The target was ferredoxin, with this sequence: MANQQFEECIDACAACAVACSYCATECLKESNPENLVKCIQLDLECAAICRSAAEVMSLGSRFSAHFCRICADACHACAQECERHAEMGMEHCRLCAEACRQCARVCEQMATSV

The starting binder was an antibody Fv, numbered sequentially along each chain: VH: QVQLQESGPGLVKPSETLSLTCTVSGFSLSKYNLHWVRQAPGKGLEWLGVIYPNGKTKYNTPFTSRLTISVDTSKNQFSLKLSSVTAADTAVYYCAREFTLVIAHWGQGTLVTVSS VL: EIVLTQSPDFQSVTPKEKVTITCRASQSVRPFLHWYQQKPDQSPKLLIKHANQLASGIPSRFSGSGSGTDFTLTINSLEAEDAATYYCQQDLSTPFTFGQGTKLEIK

This is the structural model for those sequences.
């Protein structure tokens, strides 16, 4: 059985990538999407980074912890922006912020093993 | 308006089961991580456990054999059961909800005294 | 289990002074460290999340800093209503843990 933390990080990154892509799309549907430009940009950036991190970890790469560091940083930034909109009631932003915070938590644990 | 309110008996006899209910309003229980935290008189805060939307639980180590956290979505309630209590379980018990994975909304707390 | 140690346990302070409270973690919790305020006979109130982010509705005189294992809560220009006990809390890993608390009293 593979390392439980390693598997959790892969799953969290994958879930985060999906949640961020969904959030970006839902942000474009809001009545004033111009107010969400920063959120959308961070969503797309975080999704790309999380997809890469999940793939790198799935390959068993020696670079897994470095990708986790980059992913954790991206997830923290995305979560912080999404939380602002979640506090105003946007559910897709709440779900994205939670996915990002959970992914960052698991990635921080993996990054410290470098 | 997010609200949480603890209820249950204030006095429990040693060796019996402490049972508390948290009644919520302003949010759907099935979408949030839900916590119990306690505070012995004059002491600090102690995390007891969490229940996730999928029904999984995690408990603080000393409580794994005695603690059960459960949810009843039809009543907008989640509950705590702590078996085999002693005087050391005397505390104010808080229910709480996460928001974006940080414990952010707390009930008022209810004092439970364990005494014969 | 991650142990959080606060300092000081108690401090008596003058209004309008700057106050700092420290929290040291037994291992890195970056940035999964939060601060709560608890006034007598009240439930805890979230002040700072993720080391340095001010919670909604909290006055700007409160701030947090730190990373890794060493964290600081700062109250700039203390007010009378800030008399309370302050707790740090980590949620990097279960079991989630709190510091032992720092009680502030106003002279």
């Amino acid at each position: 059985m593979a390392n439980q933390q390693f598997e959790e990080c892969i799953d969290a990154c994958a879930a985060c990538a999906v949640a961020c892509s969904y959030c970006a799309t839902e942000c474009l549907k809001e009545s004033n999407p111009e107010n969400l430009v920063k959120c959308i940009q961070l969503d797309l950036e975080c999704a790309a980074i999380c997809r890469s991190a999940a793939e790198v970890m799935s390959l068993g790469s020696r670079f897994s912890a470095h990708f986790c560091r980059i992913c954790a940083d991206a997830c923290h930034a995305c979560a912080q922006e999404c939380e602002r909109h979640a506090e105003m009631g946007m559910e897709h932003c709440r779900l994205c912020a939670e996915a990002c915070r959970q992914c960052a938590r698991v990635c921080e644990q993996m990054a410290t093993s470098v | 308006q997010v609200q949480l309110q603890e209820s249950g008996p204030g006095l429990v006899k040693p060796s019996e089961t402490l049972s508390l209910t948290c009644t919520v309003s302003g949010f759907s229980l099935s979408k949030y991580n839900l916590h119990w935290v306690r505070q012995a008189p004059g002491k600090g805060l102690e995390w007891l456990g969490v229940i996730y939307p999928n029904g999984k639980t995690k408990y603080n180590t000393p409580f794994t054999s005695r603690l059960t956290i459960s949810v009843d979505t039809s009543k907008n309630q989640f509950s705590l059961k702590l078996s085999s209590v002693t005087a050391a379980d005397t505390a104010v018990y808080y229910c709480a909800r996460e928001f974006t994975l940080v414990i952010a909304h707390w009930g008022q707390g209810t004092l439970v005294t364990v005494s014969s | 289990e991650i142990v959080l140690t606060q300092s000081p346990d108690f401090q008596s302070v003058t209004p309008k002074e700057k106050v700092t409270i420290t929290c040291r973690a037994s291992q890195s919790v970056r940035p999964f460290l939060h601060w709560y305020q608890q006034k007598p006979d009240q439930s805890p109130k979230l002040l700072i999340k993720h080391a340095n982010q001010l919670a909604s509705g909290i006055p700007s005189r409160f701030s947090g800093s730190g990373s890794g294992t060493d964290f600081t809560l700062t109250i700039n220009s203390l007010e009378a209503e800030d008399a309370a006990t302050y707790y740090c809390q980590q949620d990097l890993s279960t079991p989630f843990t709190f510091g032992q608390g720092t009680k502030l009293e106003i002279k």

Every structure and binding effect described here was predicted by computation, not measured.

The first variant put tyrosine in place of light-chain Arg30, in CDR-L1, and was predicted to be very harmful. The arginine had sat near the target's Arg69, so removing its charge might have eased a repulsion. Yet no reliable binding pose emerged, which the old contacts did not explain.

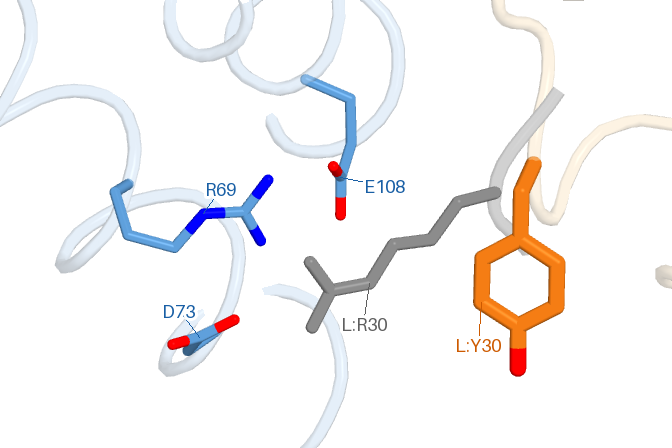
Tyrosine (orange) in place of light-chain Arg30 (gray), with target Arg69, Asp73 and Glu108 (blue). Dashes in these pictures mark polar contacts in a single prediction; a bond that most other predictions lack is treated as absent in the text.

The same tyrosine, joined by arginine in place of heavy-chain Lys31 and tyrosine in place of heavy-chain Phe99, was predicted to destabilize the complex severely. Lys31 had only grazed the target, whereas Phe99, in CDR-H3, had rested against its Ala86, Glu87 and Arg94. The pose was again uncertain, but the light-chain mutation had done that alone, so little could be learned about the other two.

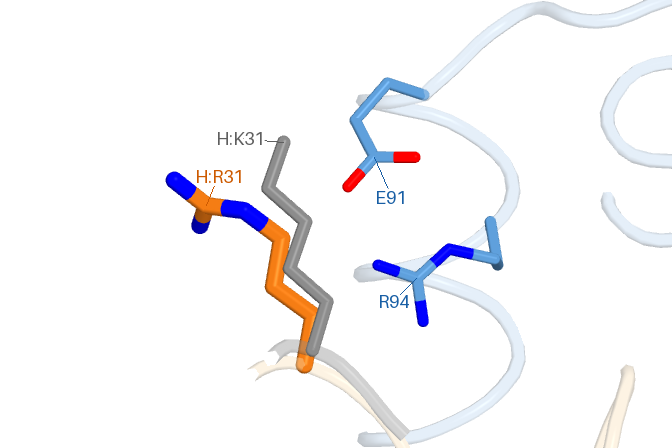
Arginine in place of heavy-chain Lys31, overlaid on the parent's pose beside target Glu91 and Arg94.

Leucine in place of heavy-chain Tyr32, with histidine and methionine in place of light-chain Arg30 and Asp91, was predicted to be harmful. The antibody adopted a different pose, without Tyr32's packing against target Arg94 or Asp91's salt bridge to target Arg105. Those contacts may have helped fix its orientation.

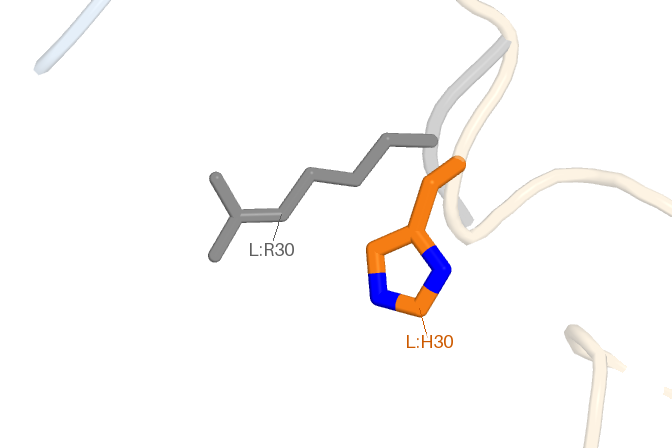
Histidine in place of light-chain Arg30, with the parent overlaid on the variant's pose.

Next came tyrosine in place of heavy-chain Phe99 and glutamate in place of light-chain Gln53, a pair predicted to destabilize the complex. The tyrosine hydrogen-bonded to the backbone of target Ala86 but no longer packed against that residue or Glu87. The glutamate, in CDR-L2, traded a hydrogen bond to target Gln80 for a salt bridge to target Arg101, while lying near the target's similarly charged Glu83.

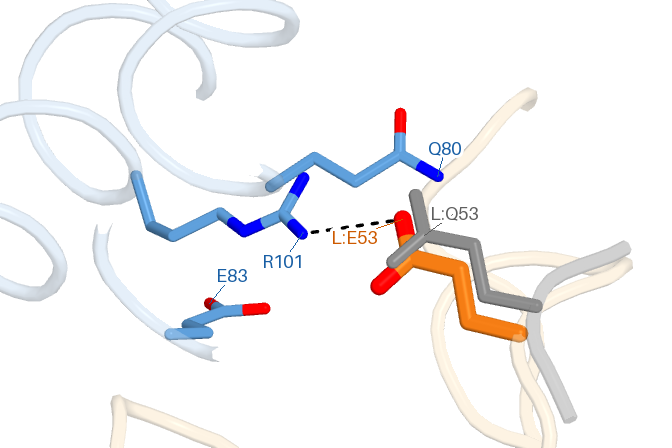
Glutamate in place of light-chain Gln53, with target Gln80, Glu83 and Arg101.

Combining that glutamate with tyrosine and glutamine in place of light-chain Pro31 and Phe32 was also predicted to be harmful. Both original residues had leaned on target His76, and Phe32 had covered target Ala104 and Arg105 too. The tyrosine met target Glu108 instead, and the glutamine hardly reached Arg105.

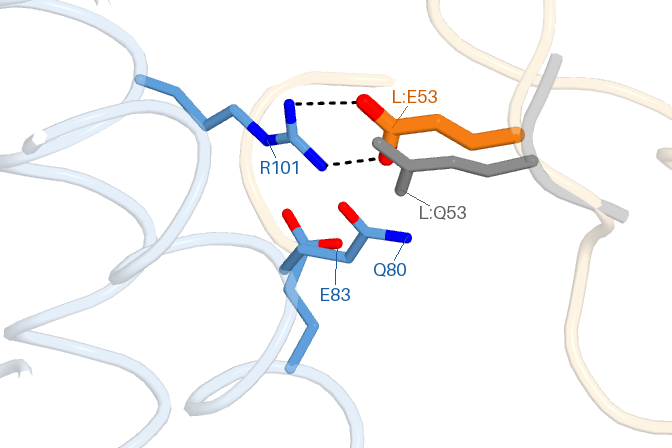
Target Gln80, Glu83 and Arg101 around glutamate in place of light-chain Gln53.

Threonine in place of heavy-chain Leu101, with histidine and threonine in place of light-chain Gln53 and Leu92, was predicted to be strongly destabilizing, and gave no dependable pose. Leu101 had nestled among target Glu98, Arg101 and Gln102, and Leu92 against target Arg105 and Gln109. Such long polar side chains offer hydrocarbon surface, which the shorter threonines may have covered poorly.

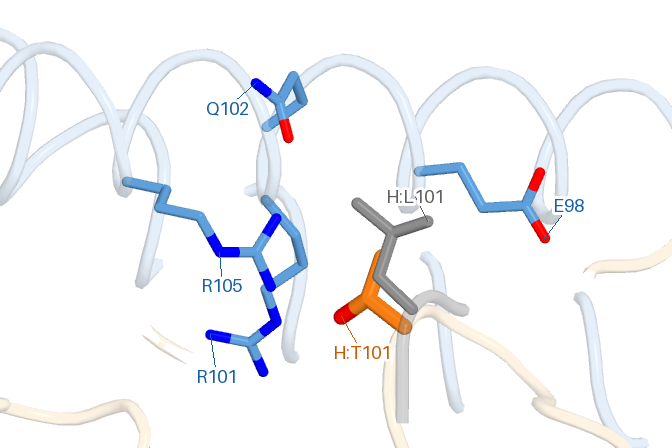
Threonine in place of heavy-chain Leu101, with target Glu98, Arg101, Gln102 and Arg105.

Phenylalanine and valine in place of heavy-chain Tyr32 and Thr100, plus lysine in place of light-chain Asp91, were predicted to be very harmful. The antibody could not be placed with confidence. Two hydroxyls had gone, and the acidic partner of target Arg105 had turned positive. That reversal was a plausible culprit, though it was not tested alone.

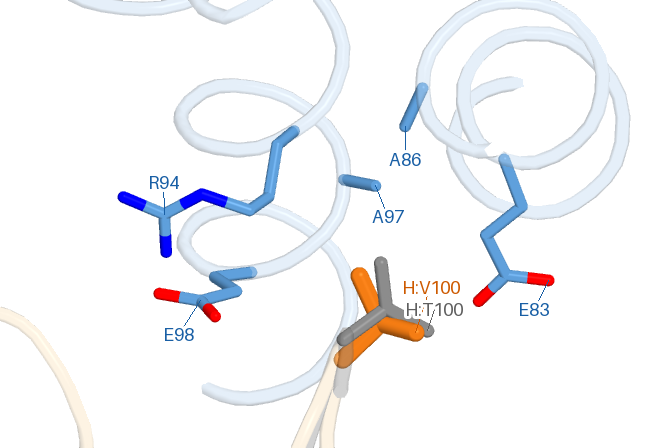
Valine in place of heavy-chain Thr100, overlaid on the parent's pose near target Glu83, Ala97 and Glu98.

On its own, glutamate in place of light-chain Gln53 was predicted to be helpful, and this variant replaced the starting design as the parent. The salt bridge to target Arg101 apparently outweighed the nearby negative charge, and heavy-chain Tyr32 and Thr100 gained hydrogen bonds to target Arg94 and Glu83, respectively. The earlier setbacks with this glutamate therefore pointed to its companions: heavy-chain Tyr99 in one case, the CDR-L1 pair in the other.

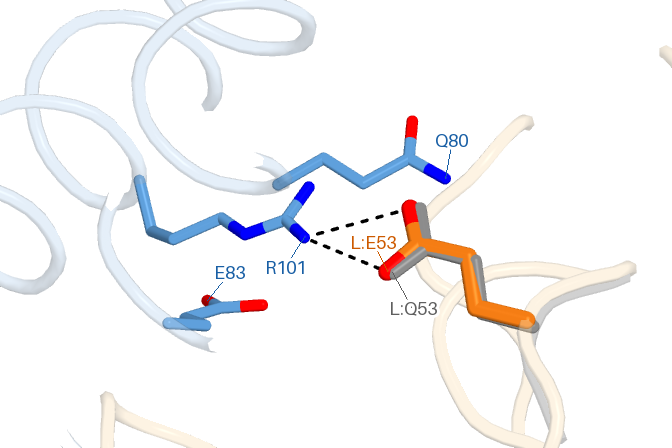
Glutamate alone in place of light-chain Gln53, beside target Gln80, Glu83 and Arg101.

Phenylalanine in place of heavy-chain Leu101 and serine in place of light-chain Leu92 were predicted to destabilize the complex. The ring reached target Arg105 but left target Glu98, while the serine exchanged packing against target Gln109 for a backbone hydrogen bond. Both newly gained heavy-chain hydrogen bonds disappeared, suggesting a wider disturbance of the fit.

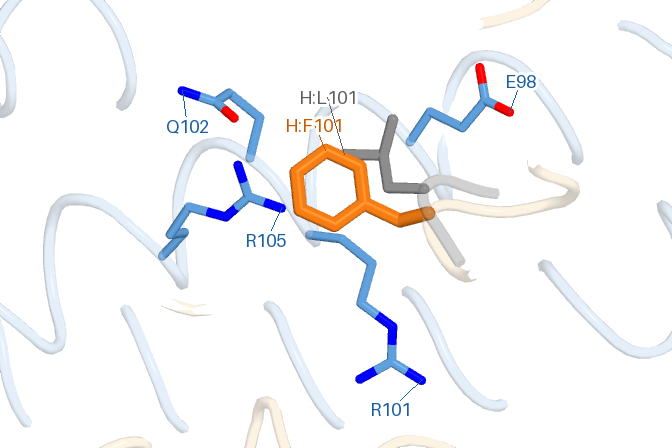
Phenylalanine in place of heavy-chain Leu101, with target Glu98, Arg101, Gln102 and Arg105.

Asparagine and arginine in place of light-chain Pro31 and Ser93 were predicted to stabilize the complex, and both were carried forward. The asparagine kept the contact with target His76 and added a hydrogen bond to it. Where serine had merely brushed target Gln109, the longer arginine lay against it and hydrogen-bonded to its backbone and to target Thr112. Together these gains seemed to outweigh a lost salt bridge between light-chain Lys49 and target Glu87.

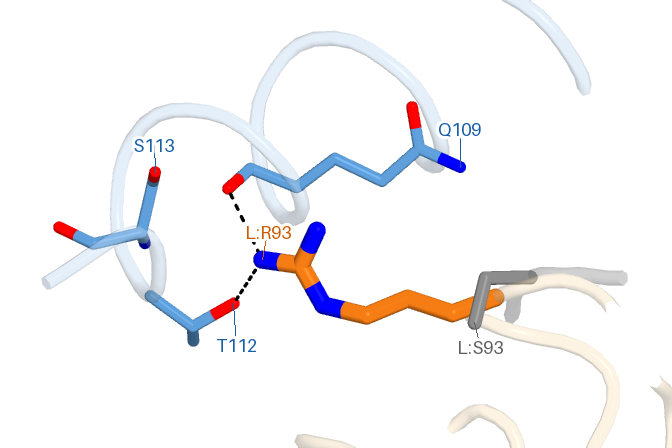
Arginine in place of light-chain Ser93, with target Gln109, Thr112 and Ser113.

The next variant had valine in place of heavy-chain Thr100, tyrosine in place of light-chain Phe32 and serine back in place of light-chain Arg93. It was predicted to be harmful. Valine packed as threonine had, but lacked the hydroxyl that bonded to target Glu83, and serine gave up the bonds to target Gln109 and Thr112. The tyrosine's new hydrogen bond to target Glu108 apparently did not compensate.

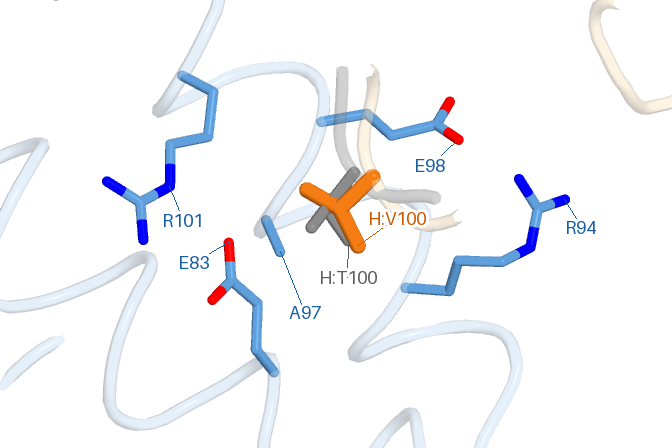
Valine in place of heavy-chain Thr100, among target Glu83, Arg94, Ala97, Glu98 and Arg101.

With glutamine in place of heavy-chain Tyr32 and asparagine in place of light-chain Arg30, the prediction was a destabilized complex. Glutamine scarcely reached target Arg94, where tyrosine had supplied both packing and a hydrogen bond. Asparagine avoided the charge of target Arg69 and bonded to target Glu108, but lost touch with target Thr112. Both replacements may have been too small.

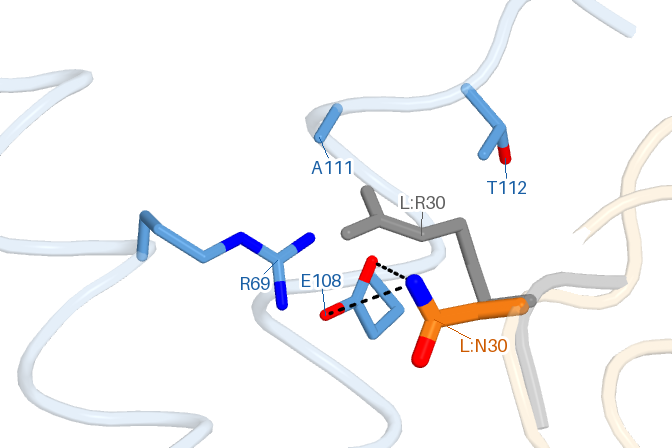
Asparagine in place of light-chain Arg30, with target Arg69, Glu108, Ala111 and Thr112.

Histidine and aspartate in place of heavy-chain Pro53 and Glu98, with histidine in place of light-chain Phe32, were predicted to be helpful, and all three entered the parent. The light-chain histidine covered less of the target than phenylalanine had, but stayed against its Arg105 and hydrogen-bonded to its Glu108. The heavy-chain mutations offered no obvious direct benefit: the histidine only skimmed the target's own Glu98, and the aspartate brought a like charge near it. However, heavy-chain Asn33 gained a hydrogen bond to that glutamate, and light-chain Lys49 recovered its bridge to target Glu87. No single mutation could be credited.

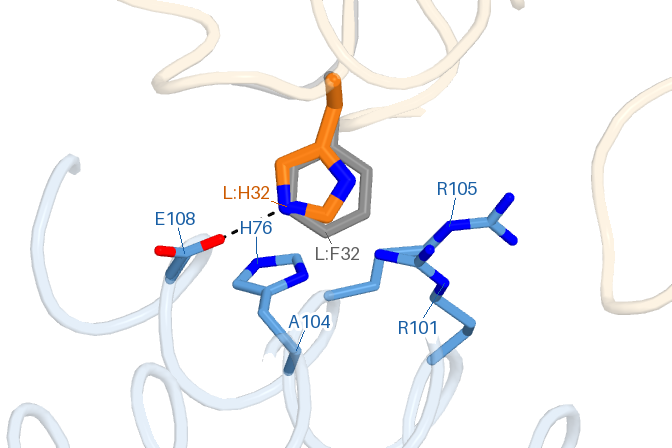
Histidine in place of light-chain Phe32, with target His76, Arg105 and Glu108.

Valine in place of heavy-chain His53, in CDR-H2, was predicted to be harmless but no improvement, so the parent stayed. Only a glancing contact with target Glu98 was lost, suggesting that the histidine itself contributed little.

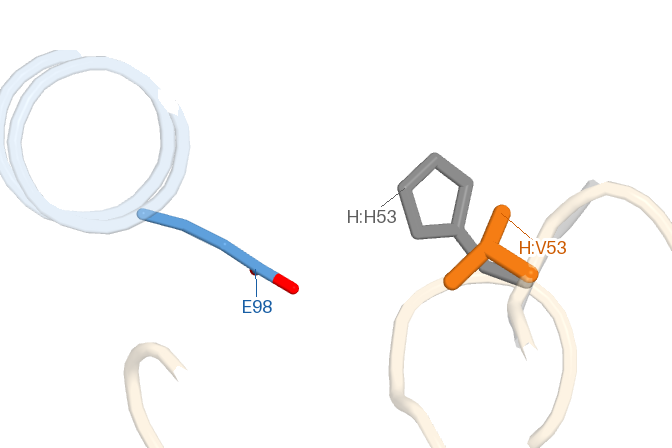
Valine in place of heavy-chain His53, with target Glu98.

Aspartate in place of heavy-chain Lys31 and arginine in place of light-chain Ser56 were predicted to destabilize the complex greatly, leaving no trustworthy pose. Lys31 had made a backbone hydrogen bond to target Arg94, and Ser56 had only just reached target Glu87. An aspartate near target Glu91 might have been repelled, but without a pose that remained a guess.

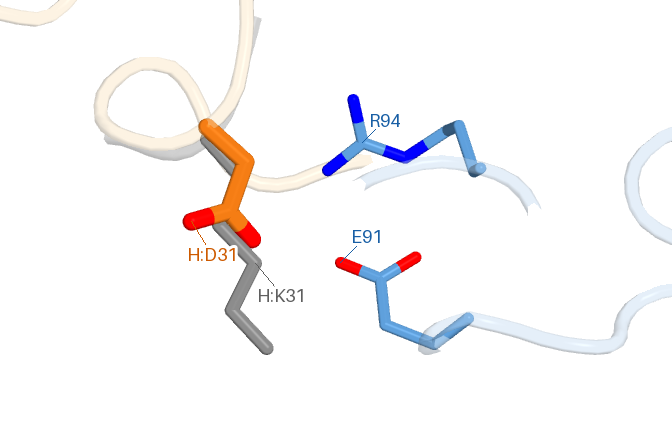
Aspartate in place of heavy-chain Lys31, overlaid on the parent's pose beside target Glu91 and Arg94.

The best design thus carried heavy-chain His53 and Asp98 with light-chain Asn31, His32, Glu53 and Arg93. Together, these mutations were predicted to stabilize the complex greatly relative to the start, and the interface was modelled with confidence.

Its sequence was: VH: QVQLQESGPGLVKPSETLSLTCTVSGFSLSKYNLHWVRQAPGKGLEWLGVIYHNGKTKYNTPFTSRLTISVDTSKNQFSLKLSSVTAADTAVYYCARDFTLVIAHWGQGTLVTVSS VL: EIVLTQSPDFQSVTPKEKVTITCRASQSVRNHLHWYQQKPDQSPKLLIKHANELASGIPSRFSGSGSGTDFTLTINSLEAEDAATYYCQQDLRTPFTFGQGTKLEIK

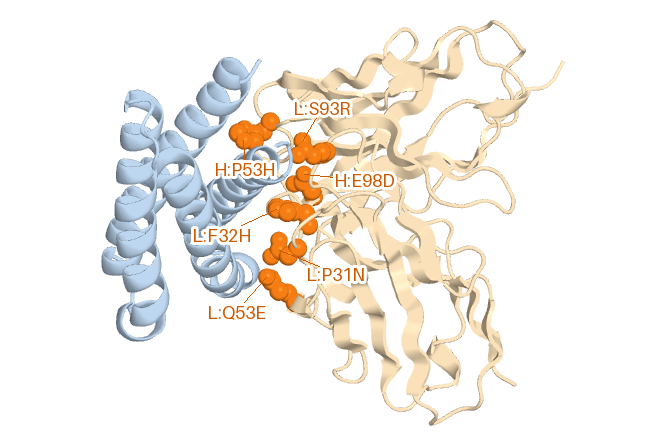
The final complex, with the target pale blue, the binder pale orange and the mutated side chains as orange spheres.

So what did this target want from a binder? The predictions favored complementary charges along its helices: light-chain Glu53 and Asp91 facing target Arg101 and Arg105, light-chain Lys49 facing target Glu83 and Glu87, and light-chain Arg30 facing target Glu108. They favored aromatic or leucine side chains against the target's long polar residues, with heavy-chain Tyr32 and Phe99 on Arg94, heavy-chain Leu101 on Arg101 and Gln102, and light-chain Leu92 on Arg105 and Gln109. They also favored side chains able to both pack and hydrogen-bond: heavy-chain Thr100 at target Glu83, and light-chain Asn31, His32 and Arg93, bonding to target His76, Glu108 and Thr112, respectively.

The clearest things to avoid were tyrosine in place of light-chain Arg30 or heavy-chain Phe99. Less certainly, since the mutations came in groups, the predictions went against replacing the two leucines, heavy-chain Tyr32 or Thr100, and against reversing the charge of heavy-chain Lys31 or light-chain Asp91. A nearby like charge was not by itself a reason to mutate a residue, since the most favored design kept several.